# Mutating a nanobody against a HEPN domain protein

The target is a HEPN domain protein from Desulfurococcaceae.

Target sequence: MSMEYVDLLRSRAKRYLESALNNLLSNRFDVAIVEAEIASQLALKALIAKIGFEPPRTHMVRQLFSFIIDNRLLPENMLNIIRNYVKKNREKLIILERARIVGQYGASDVDRDEAEIAVNTAREVLGVVEKLWEMVV

Starting nanobody, numbered sequentially along the chain: QVQLQESGGGLVQAGGSLRLSCAASGYTDNIILMGWYRQAPGKEREFVAAIMDGGITAYADSVKGRFTISRDNAKNTVYLQMNSLKPEDTAVYYCAAAKGLISRWDYWGQGTQVTVSS

In silico complex, binder last:
């Protein structure tokens, strides 16, 4: 996978988070949670591609984290950063994983609390990816 | 436990520029989002711009391309560069900060007046 494409995935993840924040602050909660989920999965896929692997097809954020951990794609100290984050934040990550479906097809309006959790979790996921990005040679 | 102090407001002619500053003091470690809102007479307070702790920014449609939000982490200060000002930008501008949950604005400044004359 070319470095240009890796950088494109990374910049797309940032643009989706920018859009999610804008929609959250404009009270468009259903759109905000969809974009938060997209930002998170693209950031993790960009990291996997930067390491030199084909990102798996899953949209599930925890499955993308597990792909990195289970295949030992990073040194153990970096894997521990991911393990600790995922363990501490399991419920928020489940909310984020469902956000794409809930925001597009859910029978009820998305409330502010759901949107805030999703966008904040996406911010944290991108933060973890950025921390690891600087550590990957 | 966080105090926000705005500065830089004033009177400017249409097409001009101003730079607002918001200095944060107190226990600022957990601030994840800072931003600007504005309120014109007889109108509700409206979102202008925001910046996350990671540098991600958001802008209201009415100010995109004219306003730029930025952050000086060393000074705990957020700036709003306002270019190509219009009379419609006349308002009291408020700095806000969020802890813990994005868009739950926990702290507000007292506001600074911006007046754009024809």
């Amino acid at each position: 996978m070319s470095m240009e494409y890796v950088d494109l995935l990374r910049s797309r993840a940032k643009r989706y988070l920018e859009s999610a924040l804008n929609n959250l602050l404009s009270n468009r909660f259903d759109v905000a949670i969809v974009e938060a989920e997209i930002a998170s999965q693209l950031a993790l896929k960009a990291l996997i591609a930067k390491i030199g692997f084909e990102p798996p097809r899953t949209h599930m954020v925890r499955q993308l984290f597990s792909f990195i951990i289970d295949n030992r794609l990073l040194p153990e100290n970096m894997l521990n950063i991911i393990r600790n984050y995922v363990k501490k934040n399991r419920e928020k990550l489940i909310i984020l994983e469902r956000a794409r479906i809930v925001g597009q097809y859910g029978a009820s309006d998305v409330d502010r609390d759901e949107a805030e959790i999703a966008v904040n979790t996406a911010r944290e996921v991108l933060g973890v990816v950025e921390k690891l990005w600087e550590m990957v040679v | 436990q966080v105090q926000l102090q705005e500065s830089g407001g004033g009177l400017v002619q249409a097409g001009g520029s101003l730079r607002l500053s918001c200095a944060a003091s107190g226990y600022t470690d957990n601030i994840i989002l800072m931003g600007w809102y504005r309120q014109a007479p007889g109108k509700e307070r409206e979102f202008v711009a925001a910046i996350m702790d990671g540098g991600i920014t958001a802008y209201a449609d009415s100010v995109k391309g004219r306003f730029t939000i930025s952050r000086d982490n060393a000074k705990n200060t957020v700036y709003l560069q306002m270019n190509s000002l219009k009379p419609e930008d006349t308002a009291v501008y408020y700095c806000a900060a969020a802890k813990g949950l994005i868009s739950r604005w926990d702290y507000w400044g007292q506001g600074t007046q911006v007046t754009v004359s024809s």

Nothing here is measured: structures and binding outcomes alike are computational predictions.

## 1. G100R

Binder Gly100, in CDR3, only grazes target Asn120. Following G100R, how does predicted binding compare with that of the parent, meaning the best design so far?

Prediction: It binds comparably, so the starting design remains the parent. Arg100 also just brushes target Asn120, and its charge appears to find no partner in this setting.

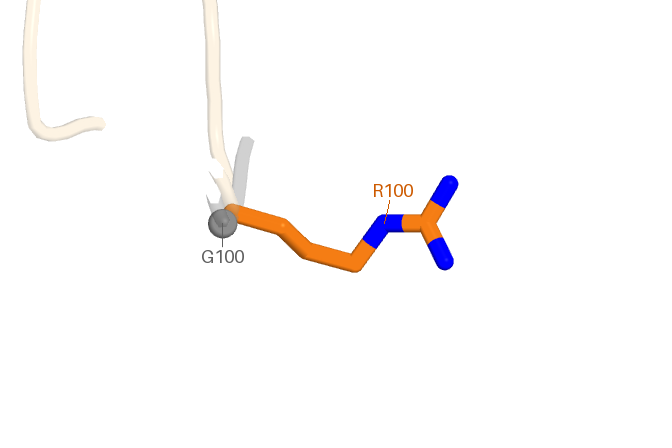
G100R, with no target residue near enough to draw; close-ups show old side chains in gray, new ones in orange and target residues in blue. Only one of the repeated predictions is pictured each time, with dashes for its possible hydrogen bonds; the description keeps to bonds found in a majority of the models.

## 2. I32Y

Binder Ile32, in CDR1, rests against target Arg123. Can I32Y be regarded as beneficial for engaging the target?

Prediction: No, it is detrimental, and the parent stays. Tyr32 still lies against target Arg123, so the contacts do not explain the loss, though the ring may be too bulky here.

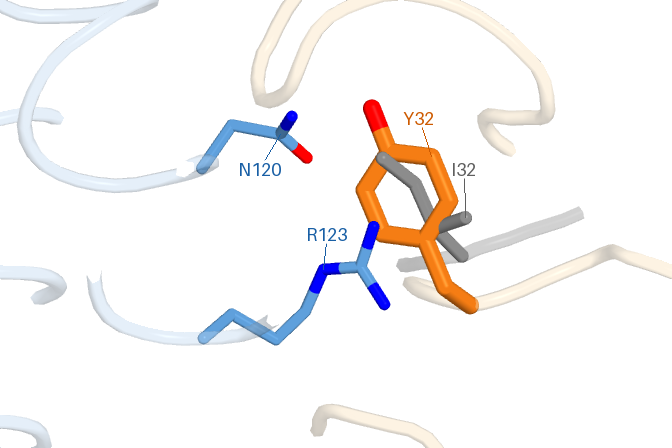
I32Y beside target Asn120 and Arg123.

## 3. L33M + A58K

Binder Leu33 in CDR1 touches target Leu21, while binder Ala58 in CDR2 touches target Leu21 and Asn22. Does L33M + A58K make this a better binder?

Prediction: No, a far worse one, and it is discarded. The mutant cannot be placed reliably on the target. A long, charged lysine may not fit where alanine meets the helix, but either mutation could be responsible.

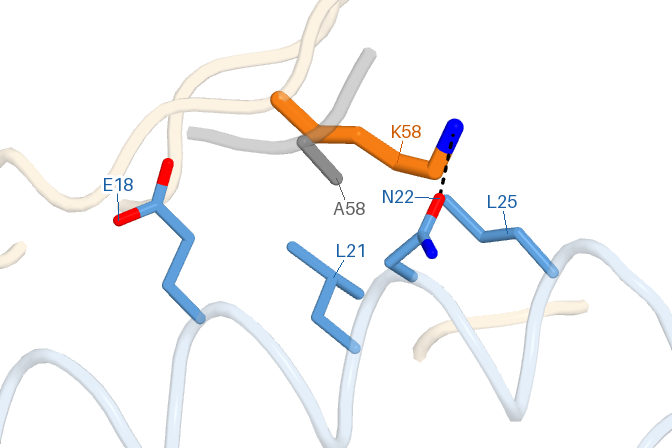
A58K with target Glu18, Leu21, Asn22 and Leu25.

## 4. M52K + D53L + S103D

In the binder's CDR2, Met52 contacts target Leu17, Leu21 and Arg123, and Asp53 forms a salt bridge with that arginine. In CDR3, Ser103 touches target Leu24 and hydrogen-bonds to target Glu116. Is M52K + D53L + S103D beneficial, detrimental or neutral?

Prediction: Strongly detrimental, so the parent is kept. No dependable binding geometry emerges. Each mutation could upset charge pairing: lysine approaches a positive residue, leucine cannot form the salt bridge, and aspartate faces a negative residue.

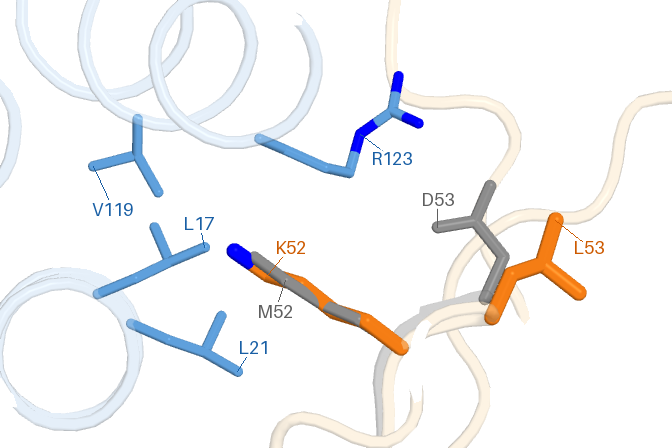
M52K + D53L laid onto the parent's pose, with target Leu17, Leu21, Val119 and Arg123.

## 5. G54L + R104E

Binder Gly54 in CDR2 has no lasting target contact, whereas Arg104 in CDR3 forms salt bridges with target Asp113 and Glu116. Is the G54L + R104E mutant expected to hold onto the target as well as before?

Prediction: Yes, and even better, so it becomes the parent. Leu54 lies against target Leu126 and Glu130, and makes a backbone hydrogen bond to target Lys14. Binder Asp53 now also presses against target Arg123, and binder Ser103 gains a backbone hydrogen bond to target Glu116. Glu104 finds no stable partner, so the leucine's added nonpolar contact is the likelier cause, though neither mutation is tested alone.

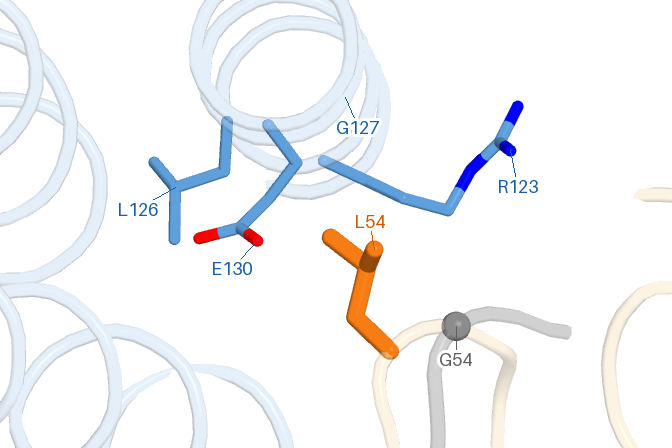
G54L with target Arg123, Leu126, Gly127 and Glu130.

## 6. I56F + L101Y + I102T

Binder Ile56 in CDR2 sits among target Lys14, Leu17, Glu18 and Leu21. In CDR3, Leu101 touches target Glu116, and Ile102 makes a backbone hydrogen bond to it. How would you characterise the binding outcome of I56F + L101Y + I102T?

Prediction: Greatly impaired binding, and the parent stays. Tyr101 reaches target Leu21, Val119, Asn120 and Arg123, and Thr102 hydrogen-bonds to target Glu116. However, Phe56 loses target Leu21, and binder Met52 and Asp53 no longer nestle against target Arg123. The two rings may gain room by displacing their neighbours.

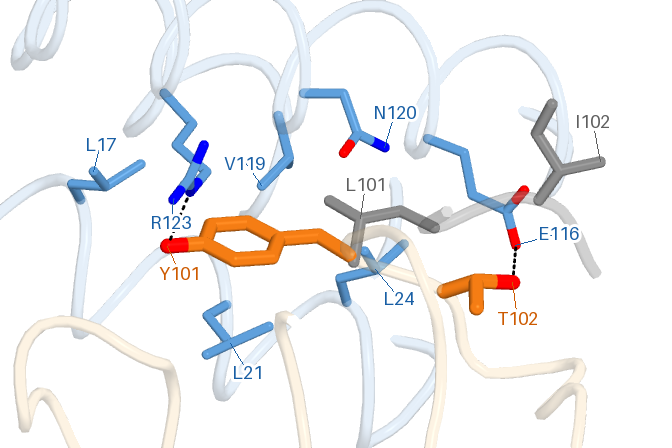
L101Y + I102T with target residues including Leu21, Glu116, Asn120 and Arg123.

## 7. I32V

Binder Ile32 still leans on target Arg123. Following I32V, how does the mutant compare with the parent in modelled binding?

Prediction: It binds comparably and is not carried forward. Val32 keeps the arginine contact, suggesting that a smaller branched side chain suffices. The backbone hydrogen bond between binder Leu54 and target Lys14 disappears at no evident cost.

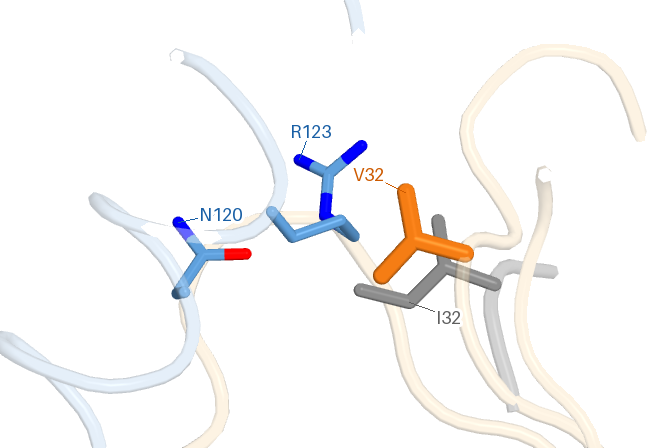
I32V beside target Asn120 and Arg123.

## 8. I32K + T57D + S103E

Binder Ile32 contacts target Arg123, Thr57 in CDR2 skims target Glu18 and Leu21, and binder Ser103 has a backbone hydrogen bond to target Glu116. Can I32K + T57D + S103E be considered beneficial for engaging the target?

Prediction: No, it is highly detrimental and is dropped. The mutant's position on the target is uncertain. Each mutation puts a charge near a target residue of the same sign, so repulsion is a plausible cause.

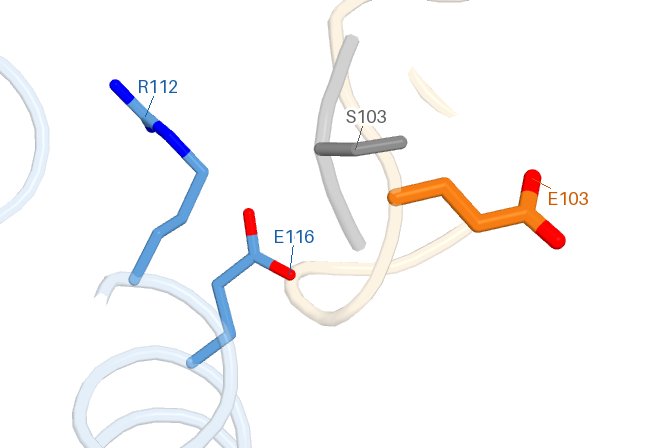
S103E with target Arg112 and Glu116.

## 9. I56T

Binder Ile56 covers target Lys14, Leu17, Glu18 and Leu21 along one helix face. Does I56T make the nanobody a better binder?

Prediction: No, a much worse one, so isoleucine stays. Thr56 keeps only target Leu17 and Glu18, and nearby binder Leu54 loses target Lys14, Leu126 and Glu130. Isoleucine's nonpolar bulk probably seats this stretch of CDR2 in a way that the smaller, polar threonine cannot.

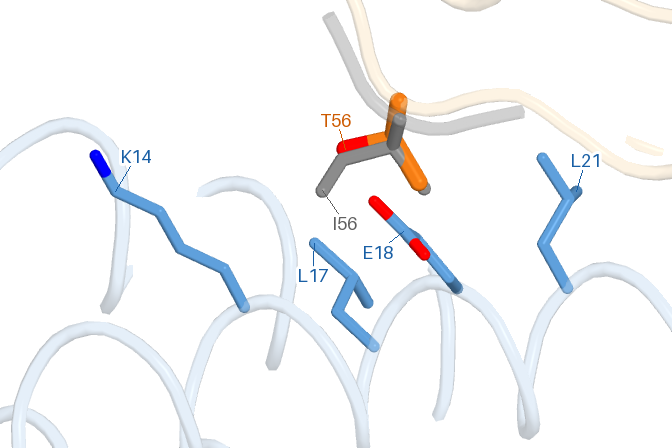
I56T against target Lys14, Leu17, Glu18 and Leu21.

## 10. L101I + S103P

Binder Leu101 rests on target Glu116, to which binder Ser103 makes a backbone hydrogen bond. Which label fits L101I + S103P: beneficial, detrimental or neutral?

Prediction: Detrimental, leaving the parent unchanged. Ile101 now meets target Val119 and Asn120, while Pro103 makes its backbone hydrogen bond with target Arg112 instead. Proline lacks an amide hydrogen and restricts the loop, which may explain the loss, although this mutant does not separate the two mutations.

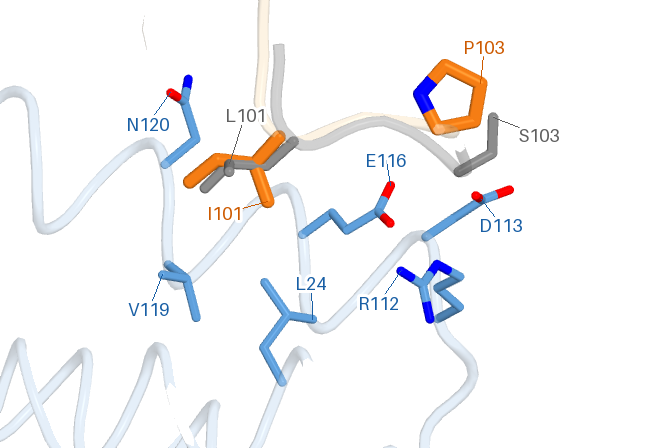
L101I + S103P with target residues including Arg112, Glu116, Val119 and Asn120.

## 11. A50S

Binder Ala50, in CDR2, makes only glancing contact with target Leu25. Is the A50S mutant expected to hold onto the target as well as before?

Prediction: No, it holds on far less well and is set aside. Ser50 lightly touches target Leu21 and Leu25, and binder Leu54 loses its hydrogen bond to target Lys14. These shifts hardly explain so large a drop. Perhaps burying a hydroxyl beside leucines, without a polar partner, is costly.

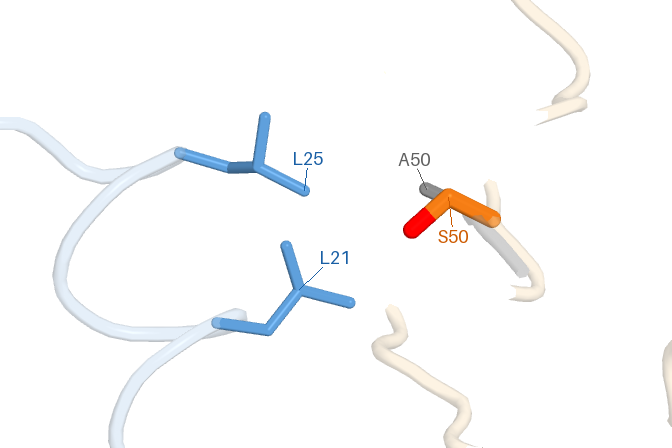
A50S near target Leu21 and Leu25.

## 12. D53Y

Binder Asp53 lies against target Arg123 and forms a salt bridge with it. How would you describe the binding outcome of D53Y?

Prediction: Severely impaired binding, so aspartate is retained. Tyr53 makes no consistent contact with the target. Because this mutation stands alone, it points to the charge pair with target Arg123 as an anchor that a neutral ring cannot replace.

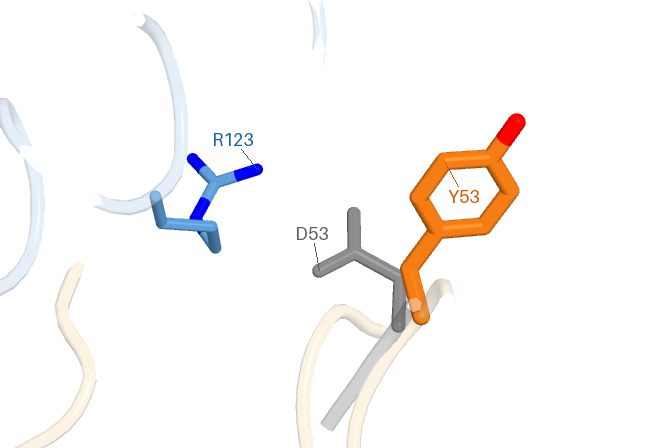
D53Y beside target Arg123.

## 13. M52I + G100R + I102T

Binder Met52 contacts target Leu21 and Arg123, binder Gly100 has no regular partner, and binder Ile102 makes a backbone hydrogen bond to target Glu116. Following M52I + G100R + I102T, how does computed binding compare with the parent's?

Prediction: It binds better and becomes the parent. Arg100 forms a salt bridge with target Glu116, and Thr102 hydrogen-bonds to the same residue. Binder Leu101 gains target Leu21 and Arg123, and binder Glu104 pairs with target Arg112. Ile52 makes only light contact, and binder Leu33 loses target Leu21. A better charge match along CDR3 may outweigh those losses. G100R alone is neutral in mutant 1, so any benefit from it probably depends on its surroundings.

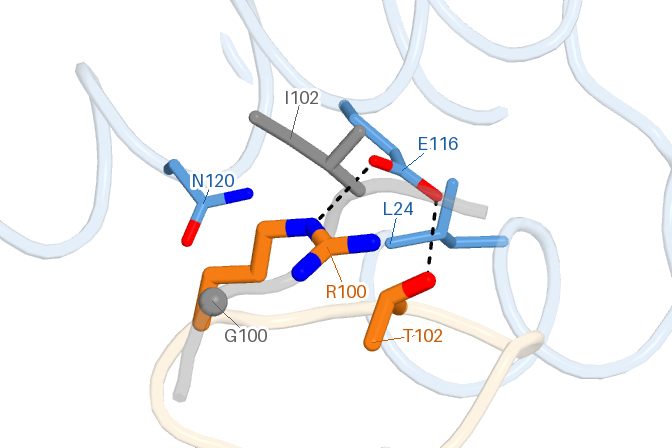
I102T + G100R, with the earlier binder laid onto the mutant's pose, near target Leu24, Glu116 and Asn120.

## 14. I56V + Y59R + E104M

Binder Ile56 touches target Lys14, Leu17 and Glu18, and Tyr59 in CDR2 has a backbone hydrogen bond to target Asn22. Binder Glu104 pairs with target Arg112, close to the like-charged target Glu116. Can I56V + Y59R + E104M be regarded as beneficial?

Prediction: No, it is detrimental and is not kept. Val56 no longer reaches target Lys14, Arg59 merely brushes target Asn22, and Met104 touches target Arg112 without a salt bridge. Any of these losses could contribute.

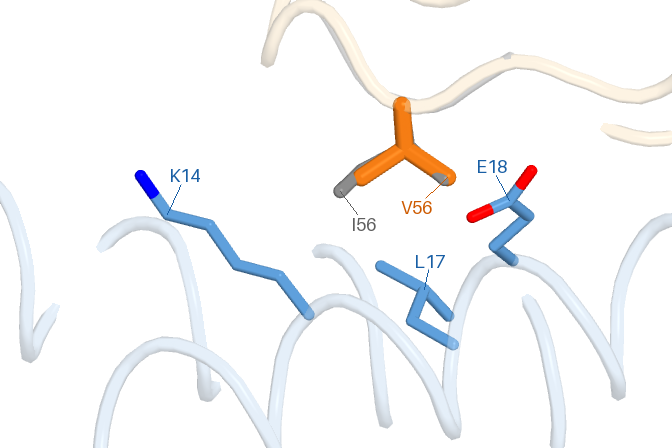
I56V against target Lys14, Leu17 and Glu18.

## 15. S103Y

Binder Ser103 now sits against target Leu25 and hydrogen-bonds to target Asn27 and Arg112. Does S103Y make this a better binder?

Prediction: No, a far worse one, and serine stays. Tyr103 contacts target Leu25 and Arg112 and makes a backbone hydrogen bond to target Glu116, but the serine's hydrogen bonds are gone. The site seems to suit a small polar side chain, and tyrosine carries its hydroxyl much farther out.

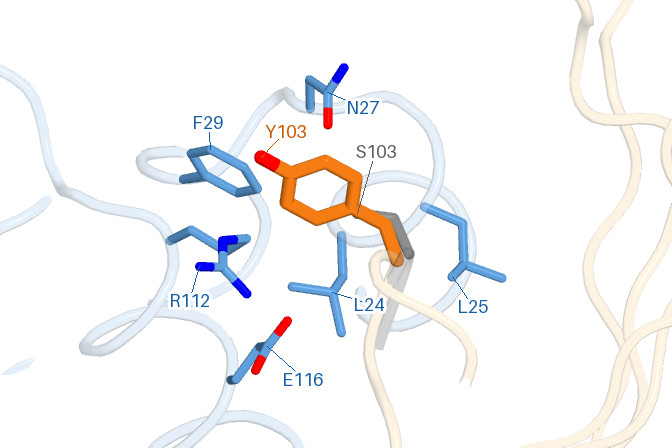
S103Y among target Leu24, Leu25, Asn27, Phe29, Arg112 and Glu116.

## 16. D53I + I56F + S103M

Binder Asp53 pairs with target Arg123; binder Ile56 covers target Lys14, Leu17 and Glu18; and binder Ser103 meets target Leu25, Asn27 and Arg112. Is D53I + I56F + S103M beneficial, detrimental or neutral?

Prediction: Strongly detrimental, and the parent remains. No trustworthy arrangement of the complex emerges. Removing the aspartate's charge and enlarging the serine echo mutants 12 and 15, though each mutation's share is unknown.

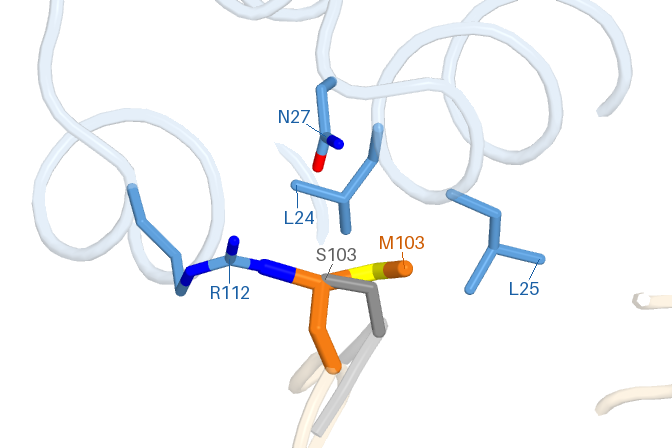
S103M with target Leu24, Leu25, Asn27 and Arg112.

## 17. I32L + L54S + L101F

Binder Ile32 touches target Arg123, and binder Leu54 touches target Leu126 and Gly127. Binder Leu101 lies among target Leu21, Val119, Asn120 and Arg123. Is the I32L + L54S + L101F mutant expected to hold on as well as before?

Prediction: No, it holds on much less well and is discarded. Leu32 and Phe101 keep their predecessors' partners, but Ser54 disengages and binder Asp53 loses its salt bridge to target Arg123. A loosened CDR2 is a likely cause, whether from the small serine or from crowding around the arginine.

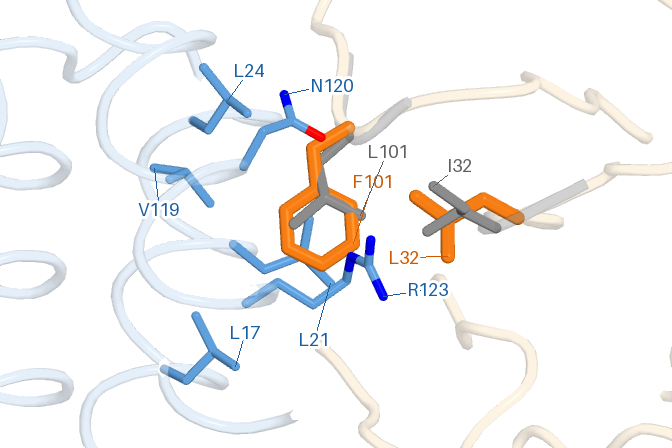
L101F + I32L with target residues including Leu21, Val119, Asn120 and Arg123.

## 18. L101I

Binder Leu101 contacts target Leu21, Val119, Asn120 and Arg123, with a backbone hydrogen bond to that asparagine. How would you characterise the binding outcome of L101I?

Prediction: Improved binding, and the mutation is kept. Ile101 gives up target Leu21 but retains the rest, while binder Ile52 settles against target Arg123. Branching closer to the backbone may let these side chains fit together more snugly. The loss in mutant 10 therefore probably reflects S103P or the different parent.

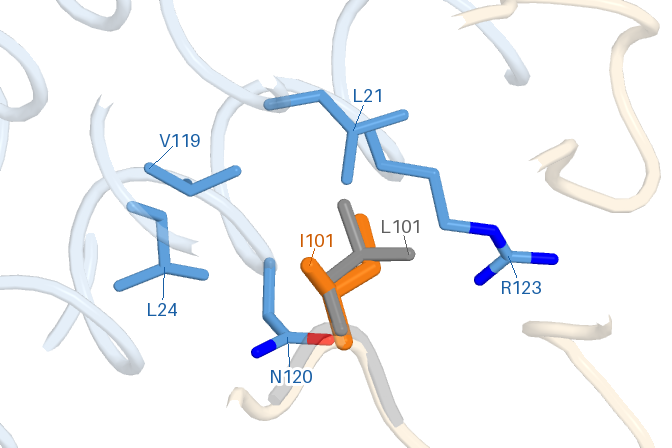
L101I with target Leu21, Leu24, Val119, Asn120 and Arg123.

## The resulting design and what the target wants

The best design overall is mutant 18, which carries M52I + G54L + G100R + L101I + I102T + R104E. It is predicted to bind far better than the starting nanobody, and its interface is modelled with confidence.

Final sequence: QVQLQESGGGLVQAGGSLRLSCAASGYTDNIILMGWYRQAPGKEREFVAAIIDLGITAYADSVKGRFTISRDNAKNTVYLQMNSLKPEDTAVYYCAAAKRITSEWDYWGQGTQVTVSS

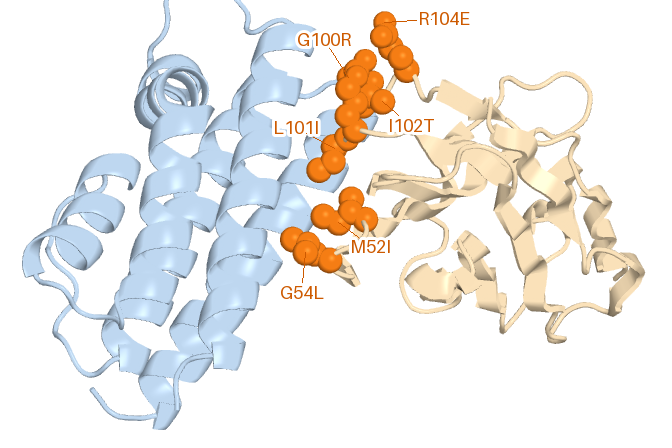
The whole final complex, with the target in pale blue, the binder in pale orange and side chains that differ from the start as orange spheres.

The predictions favor medium-sized aliphatic side chains against the target's helices. Binder Ile56 covers target Lys14, Leu17 and Glu18, binder Leu54 reaches target Leu126 and Gly127, and binder Ile101 meets target Val119 and Asn120. Target Arg123 is the hub: it takes a salt bridge from binder Asp53 and is flanked by binder positions 32, 52, 54 and 101, with isoleucine or valine serving at 32. Binder Phe47 and Trp105 cover target Leu25, but their importance is untested.

Along CDR3, the favored pattern is polar and complementary. Binder Arg100 and Thr102 engage target Glu116, while binder Ser103 and Glu104 engage target Arg112. The mutations behind this pattern arrive in combinations, so their separate worth is uncertain.

The predictions disfavor losing the charge at binder position 53, shrinking Ile56, making Ala50 polar, or placing tyrosine at 32 or 103. More tentatively, the combined mutants argue against a long charged residue at 58, a small polar one at 54, and charges at 32, 52, 57 or 103 that match the sign of the target residue opposite.